# Reading an Interface on a DUF302 Domain, One Replacement at a Time

A phenylalanine on a loop, with a glutamate two residues along, marks one edge of the site studied here. The target is a DUF302 domain-containing protein from Gammaproteobacteria, and the binder is a three-helix minibinder of 75 residues. The structures are models, and each verdict on binding comes from a computed judgement of the interface, not from an experiment.

Target sequence: MEDKNSISEGRWVRKSSNSVKETADRLLARLDAFPEVMRVARLNQQDIAKLSGEEVNPTECLLIQNTTLVGKLLSANLEAGFELPVRVFIWQADDGQVWVRCTDIDHLDSAYQLNGADGAIAAINSLLPDWLDYMVAAS

Starting binder sequence: SKKSDLTDKELVDVIKYLSSLAKEARENPGRKPDVAAKLDEVEAFLKDHNVTPDDTNAYAQIVFQVIRVVKAILQ

This is the structural model for those sequences.
Amino acid sequence: MEDKNSISEGRWVRKSSNSVKETADRLLARLDAFPEVMRVARLNQQDIAKLSGEEVNPTECLLIQNTTLVGKLLSANLEAGFELPVRVFIWQADDGQVWVRCTDIDHLDSAYQLNGADGAIAAINSLLPDWLDYMVAAS
Amino acid sequence: SKKSDLTDKELVDVIKYLSSLAKEARENPGRKPDVAAKLDEVEAFLKDHNVTPDDTNAYAQIVFQVIRVVKAILQ
Repeated sequence: MEDKNSISEGRWVRKSSNSVKETADRLLARLDAFPEVMRVARLNQQDIAKLSGEEVNPTECLLIQNTTLVGKLLSANLEAGFELPVRVFIWQADDGQVWVRCTDIDHLDSAYQLNGADGAIAAINSLLPDWLDYMVAAS
Repeated sequence: SKKSDLTDKELVDVIKYLSSLAKEARENPGRKPDVAAKLDEVEAFLKDHNVTPDDTNAYAQIVFQVIRVVKAILQ
């Protein structure tokens, strides 16, 4: 039975073997092999929360945009741009487990009726899981 | 450099096929030698049709990104 208040592993959600920082570092290292991917932002959300006096567990959000793929998504439905760039969210839960969650590209495809966006959805379905696997694998 | 001999539709078909190879190799490690052979055939096909990594066609560039994933899984 699924716990209504918890997250579980799935295609777009992974447990990481690495710290939040290392998990984020590994994503960027993997992206060195994909120069087509624009590294839009890396937000240390723990540090940002601290600016207003809030103590939170380690967490980072990375925004990445594949410049060869994003145009296909937008050409299929410009309103899908609301969901872009792809977000990769990394956080340490209270039990110490580090998690990764990224934009659900299958949901993006169906919700905006992209109809596969001329193969872009298939390509992303190969690229993102590879990057997630790499990020979470033990160093 | 030279434009590819493949249509956009044909390149999309290649992307989908390569994506299925990546899935197969990721989910079935025992199938990696078969996936490697199929990847070699795809790369030969692309070469025969003048599809190169520096092609300005976005679909061709996507093909090579997926190839990099398949190769990484196979290592």

That phenylalanine is F34, and the glutamate is E36. Beyond them, the target's helices offer a greasy patch around L69 and L127, a lysine at K72, and acidic residues at D118, D130 and D133. The binder covers this surface with helices 1 and 3. The starting design is the first current lead, and each mutant is compared with the current lead of its moment.

## 1. R68L

Problem: Binder R68, in helix 3, packs on target F34, forms a salt bridge with E36 and hydrogen-bonds to the backbone of A33. What happens when leucine takes its place?

Solution: The mutant is a poorer predicted binder, so the starting design stays the current lead. L68 only grazes A33. Binder K16 gains a salt bridge with D118, while Y59 loses its contacts there. A likely reason for the loss is that uncharged leucine cannot pair with E36.

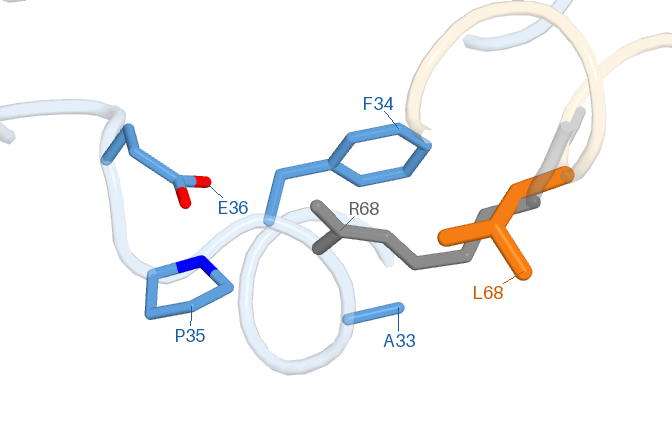
Close-up of R68L with target residues A33, F34, P35 and E36; the old side chain is gray, the new one orange and the target's residues blue. In every panel, a dashed line is a polar contact in that particular model; only those that persist from model to model count as bonds in the text.

## 2. R68L and V69I

Problem: The same leucine now comes with a second replacement next door. V69 packs on target F34, L127 and D130. Does isoleucine at 69, one carbon larger, change the picture?

Solution: This is again a predicted loss, and the lead is unchanged. The modelled pose shifts: L68 has no lasting target contact, I69 keeps only D130, and binder S19 leaves A122. The missing charge opposite E36 probably contributes, but the pair cannot show what V69I does alone.

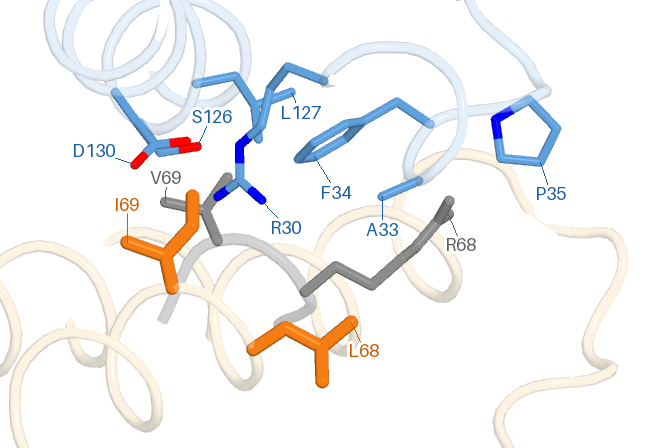
Close-up of R68L and V69I with target residues R30, A33, F34, P35, S126, L127 and D130.

## 3. E43L and Q65I

Problem: Binder E43, in helix 2, has no steady contact with the target. Q65, in helix 3, packs on E36 and hydrogen-bonds to N66 and T68. Can two greasy side chains replace two polar ones?

Solution: The mutant is a better predicted binder and becomes the current lead. I65 gives up the hydrogen bonds but packs on L127 as well as E36, while L43 still touches nothing on the target. Nonpolar isoleucine plausibly suits L127, though the two replacements are never separated.

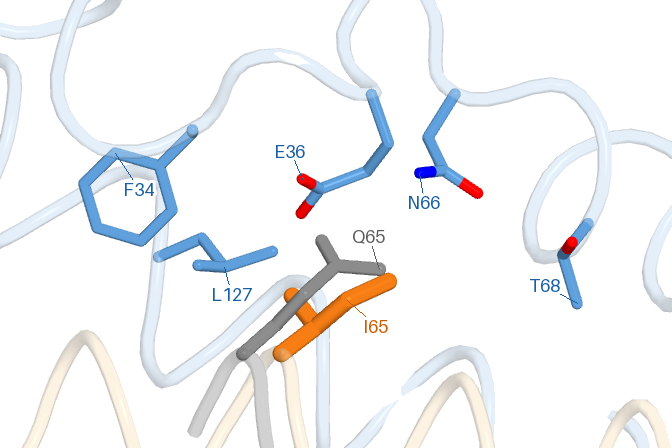
Close-up of Q65I with target residues F34, E36, N66, T68 and L127.

## 4. I15M and I73V

Problem: In the current lead, binder I15 in helix 1 packs on target G119, and I73, near the end of helix 3, lightly touches R30 and D130. How does the interface take a longer side chain at 15 and a shorter one at 73?

Solution: Badly, according to the model: a large predicted loss, and the lead holds. The mutant's placement is too uncertain for its contacts to be read, so they cannot explain the result or say which replacement matters more.

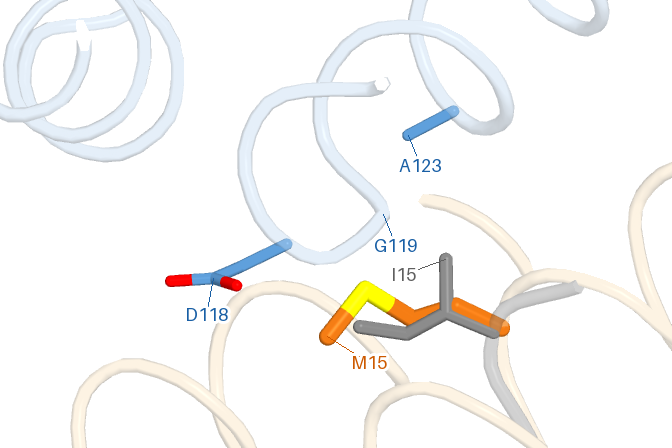
Close-up of I15M, laid onto the earlier design's pose, with target residues D118, G119 and A123.

## 5. A58Q and I73M

Problem: Binder A58, in helix 3, makes only slight contact with target T68 and K72, and I73 is just as light on R30 and D130. Would longer side chains at both positions help?

Solution: The result is a poorer predicted binder, and the lead is kept. Yet Q58 packs on T68 and hydrogen-bonds to K72, and M73 packs on D130. Binder Q61 does lose its hydrogen bond to T68, but the contacts as a whole don't account for the drop.

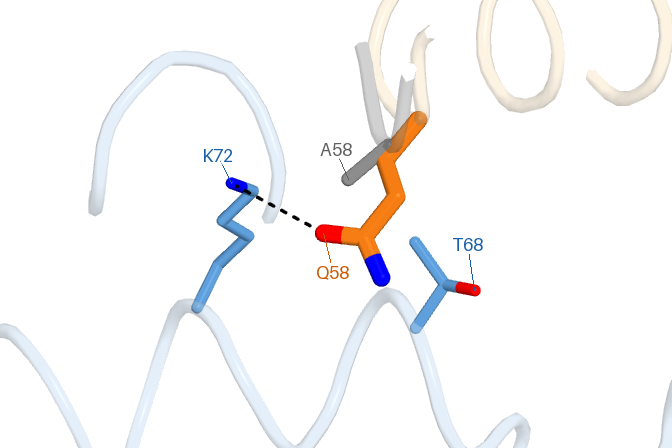
Close-up of A58Q with target residues T68 and K72.

## 6. R26S

Problem: Binder R26, in helix 1, packs on target P129, close to the acidic D130 and D133. What does a small, neutral serine do there?

Solution: It brings a large predicted loss, and the lead stands. S26 has only a faint contact with D133. Serine is shorter and carries no charge, which probably leaves this acidic corner unanswered.

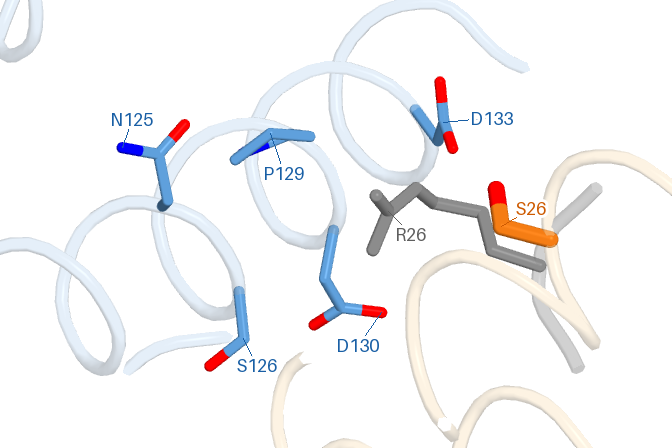
Close-up of R26S with target residues N125, S126, P129, D130 and D133.

## 7. I62M

Problem: Binder I62, in helix 3, packs on target T68 and L69. Does a longer, flexible methionine find more to hold?

Solution: It does, yet the prediction barely moves: the two are level, and the lead keeps its isoleucine. M62 still packs on T68 and L69 and adds K72, G119 and A120. Why these extra contacts bring no benefit is not evident from the model.

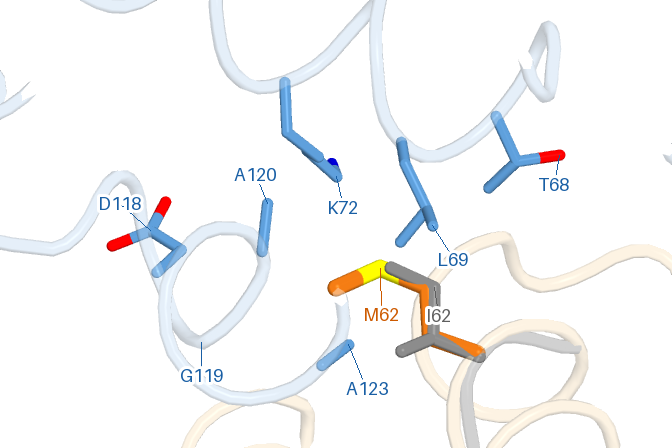
Close-up of I62M with target residues T68, L69, K72, D118, G119, A120 and A123.

## 8. Y59E

Problem: Binder Y59, in helix 3, packs on target K72 and D118 and hydrogen-bonds to both. What if this aromatic residue becomes a glutamate?

Solution: The mutant is a better predicted binder and takes over as the current lead. E59 packs on K72 and forms a salt bridge with it, while binder K16 picks up D118 with a salt bridge of its own. The likely reason is opposite charge: glutamate suits a lysine.

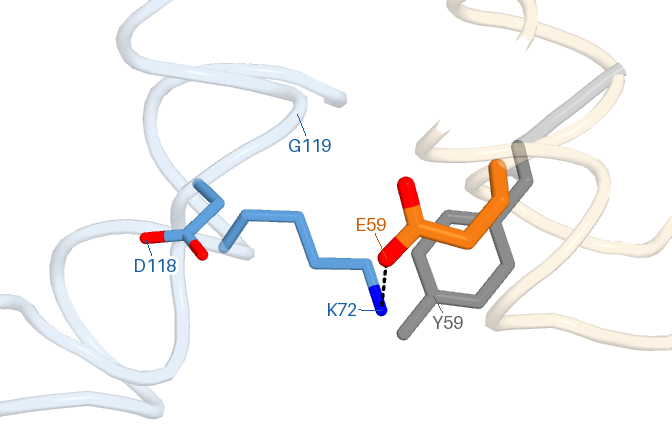
Close-up of Y59E with target residues K72, D118 and G119.

## 9. R26M and E59I

Problem: Two charged positions turn nonpolar together. In the current lead, binder R26 packs on target P129 and D133, and E59 holds K72 through a salt bridge. Can greasy contact stand in for charge?

Solution: Not here: the mutant is a far poorer predicted binder, and the lead remains. M26 still packs on P129 and D130, but I59 merely brushes K72. Since packing at 26 survives, lost charge is the likelier culprit, with the share of each position unknown.

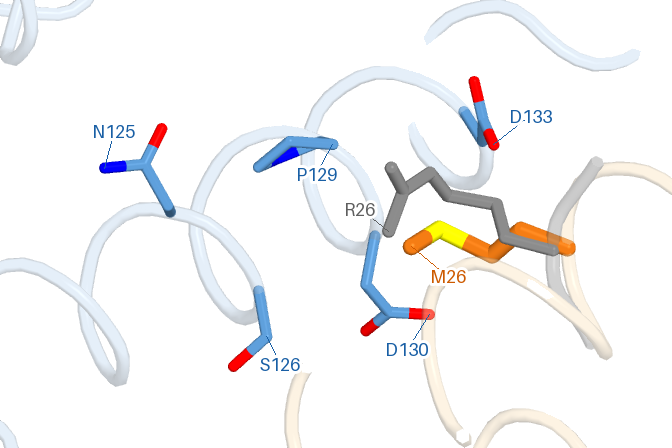
Close-up of R26M with target residues N125, S126, P129, D130 and D133.

## 10. E59G and Q61N

Problem: Binder E59 pairs with target K72, and Q61, also in helix 3, hydrogen-bonds to T68. What follows when both side chains are cut back, one to nothing and the other by one carbon?

Solution: A predicted loss follows, and the lead is retained. Neither G59 nor N61 keeps a steady target contact, and binder I62 and I65 each drop one. Glycine has no side chain to offer K72, which probably hurts, but the pair leaves N61's part open.

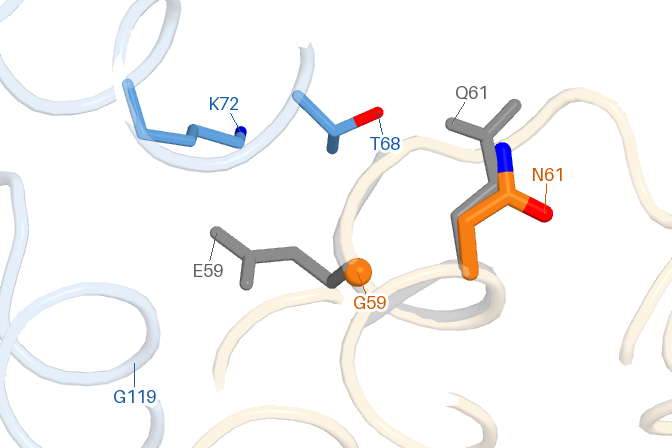
Close-up of E59G and Q61N with target residues T68, K72 and G119.

## 11. K23E and V69L

Problem: Binder K23, in helix 1, has no steady target contact. V69, in helix 3, packs on target F34, S126 and L127. What do a reversed charge at 23 and a larger greasy side chain at 69 bring?

Solution: Together they bring a predicted gain, and this mutant is the new current lead. E23 forms a salt bridge with target R11, and L69 keeps its neighbors while adding D130. Opposite charge at 23 and greater size at 69 could both help; no mutant tells them apart.

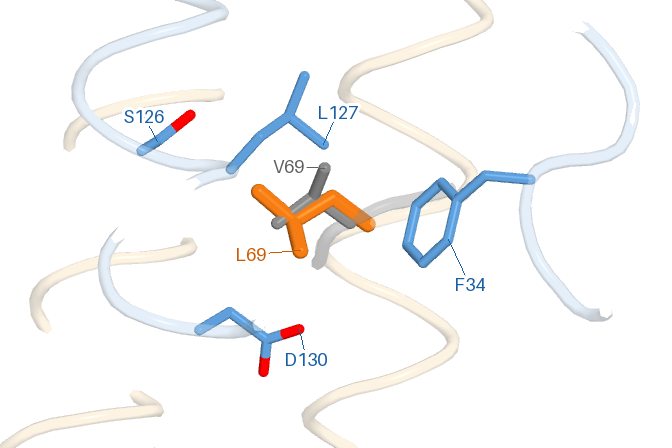
Close-up of V69L with target residues F34, S126, L127 and D130.

## 12. A72L

Problem: Binder A72, in helix 3, has only slight contact with target R30 and F34. Is there value in filling that space with leucine?

Solution: Little, it seems: the mutant is predicted to bind about as well as the lead, which is not replaced. L72 packs on R30, A33 and F34, and binder R68 gains a hydrogen bond to the backbone of A33. The added contacts don't explain why nothing improves.

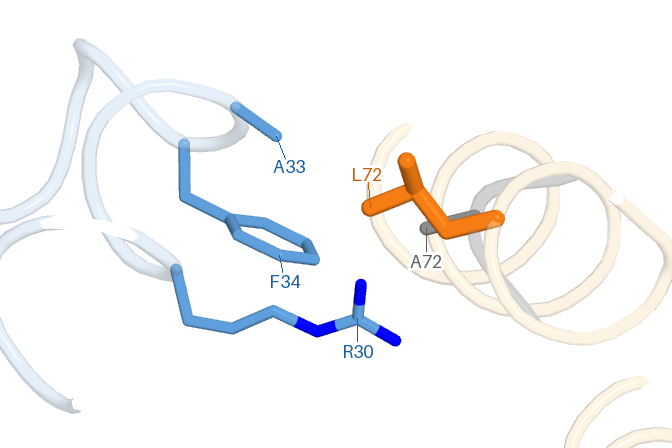
Close-up of A72L with target residues R30, A33 and F34.

## 13. A58P and I73R

Problem: Binder A58 lightly touches target T68 and K72, while I73 now packs on D130. How do a rigid proline at 58 and a positive charge at 73 fare?

Solution: The pair makes a poorer predicted binder, and the lead carries on. P58 touches what A58 did. R73 forms salt bridges with D130 and D133 but also sits near R30, a like charge that may offset them. The separate effects stay unresolved.

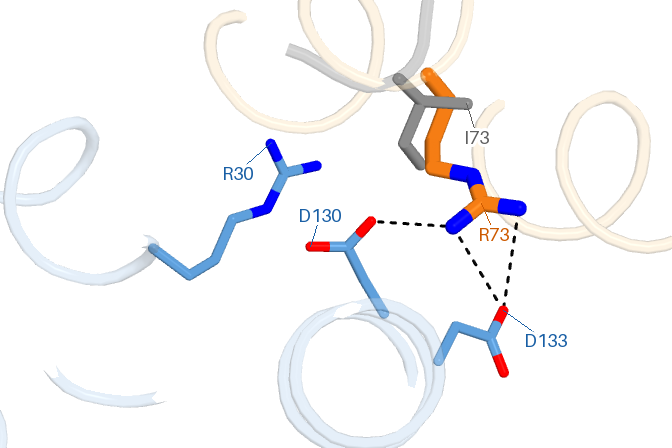
Close-up of I73R with target residues R30, D130 and D133.

## 14. R26D and I73N

Problem: Binder R26 packs on target P129, D130 and D133 and forms a salt bridge with D133, despite having R11 and R14 nearby. I73 packs on D130. What if 26 turns acidic and 73 turns polar?

Solution: The prediction falls sharply, and the lead is untouched. D26 now lies near D130 and D133, where like charges probably repel. N73 hydrogen-bonds to R30, but binder S19 loses A122. The share due to N73 cannot be isolated.

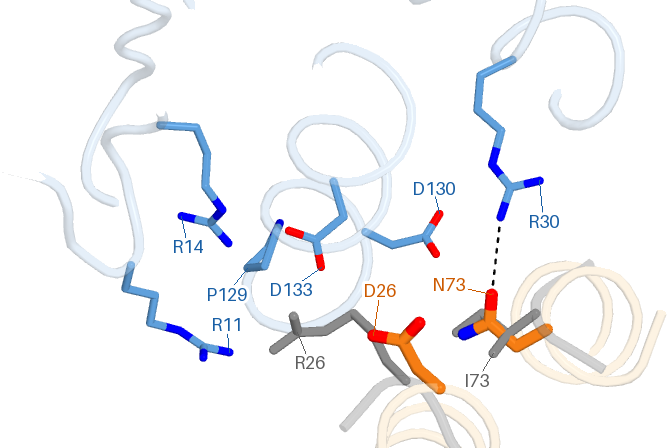
Close-up of R26D and I73N with target residues R11, R14, R30, P129, D130 and D133.

## 15. S19A and K32H

Problem: Binder S19, in helix 1, packs on target A122 and hydrogen-bonds to its backbone. K32, in helix 2, has no steady target contact. Does the interface need that serine's hydroxyl?

Solution: Apparently not much: the mutant matches the lead in the prediction, and the lead stays in place. A19 still packs on A122 without the hydrogen bond, and H32 remains clear of the target. Packing by a small side chain may be enough, unless H32 masks a small cost.

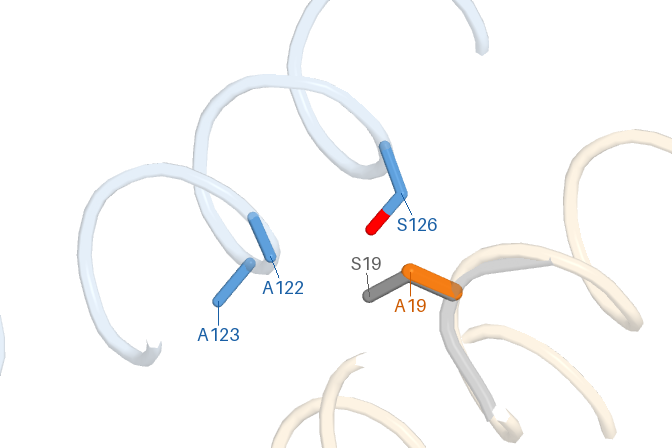
Close-up of S19A with target residues A122, A123 and S126.

## 16. R68M and I73D

Problem: Binder R68 forms a salt bridge with target E36, and I73 packs on D130. What happens with methionine at 68 and aspartate at 73?

Solution: The outcome is a predicted loss, and the lead is not displaced. M68 packs on F34 but cannot pair with E36. D73 forms a salt bridge with R30 yet sits near D130, a like charge. Either change could plausibly hurt; the model doesn't divide the blame.

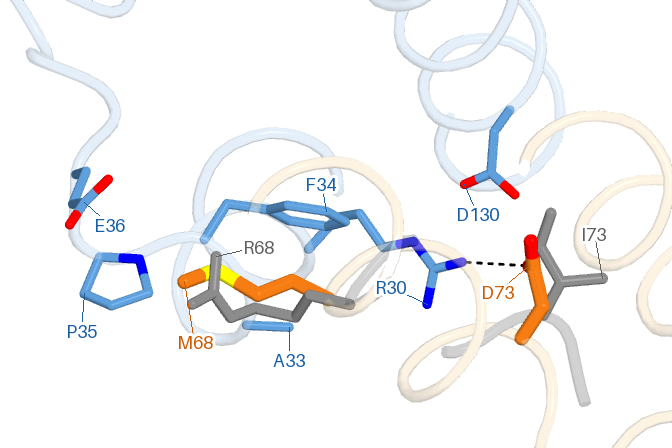
Close-up of R68M and I73D with target residues R30, A33, F34, P35, E36 and D130.

## The final design

The best design overall is the mutant that introduced K23E and V69L, which also carries E43L, Q65I and Y59E. It is a far better predicted binder than the starting design.

Final binder sequence: SKKSDLTDKELVDVIKYLSSLAEEARENPGRKPDVAAKLDEVLAFLKDHNVTPDDTNAEAQIVFIVIRLVKAILQ

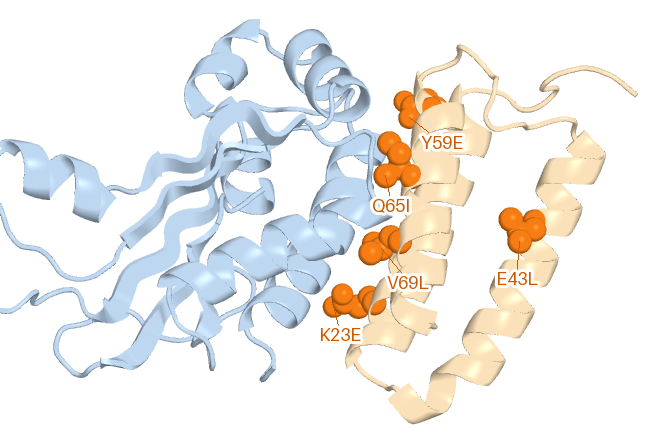
The whole final complex, with the target pale blue, the binder pale orange and the side chains that differ from the start shown as orange spheres.

## What this target wants from a binder

The predictions favor a greasy core framed by matched charges. In helix 3, nonpolar side chains at 62, 65 and 69 cover target L69, L127 and F34. Isoleucine and methionine serve equally at 62, while the benefits of I65 and L69 each arrived with another replacement.

Around that core, charge should oppose charge. Arginine at 26 faces D130 and D133, and serine alone was enough to cause a large predicted loss. Arginine at 68 answers E36; leucine alone was worse. Glutamate at 59 suits K72, and lysine at 16 pairs with D118 in the final model. Glutamate at 23 meets R11, though its own contribution is untested.

Other positions teach caution. Position 19 seems to need little more than a small side chain, and 72 accepts alanine or leucine. Isoleucine at 73 is the safe choice, since every mutant that changed it did worse, but always alongside another replacement. The same doubt covers 15 and 58.

Above all, the predictions advise against an acidic residue at 26, against losing the positive charge at 68, and against assuming that more contacts mean better binding.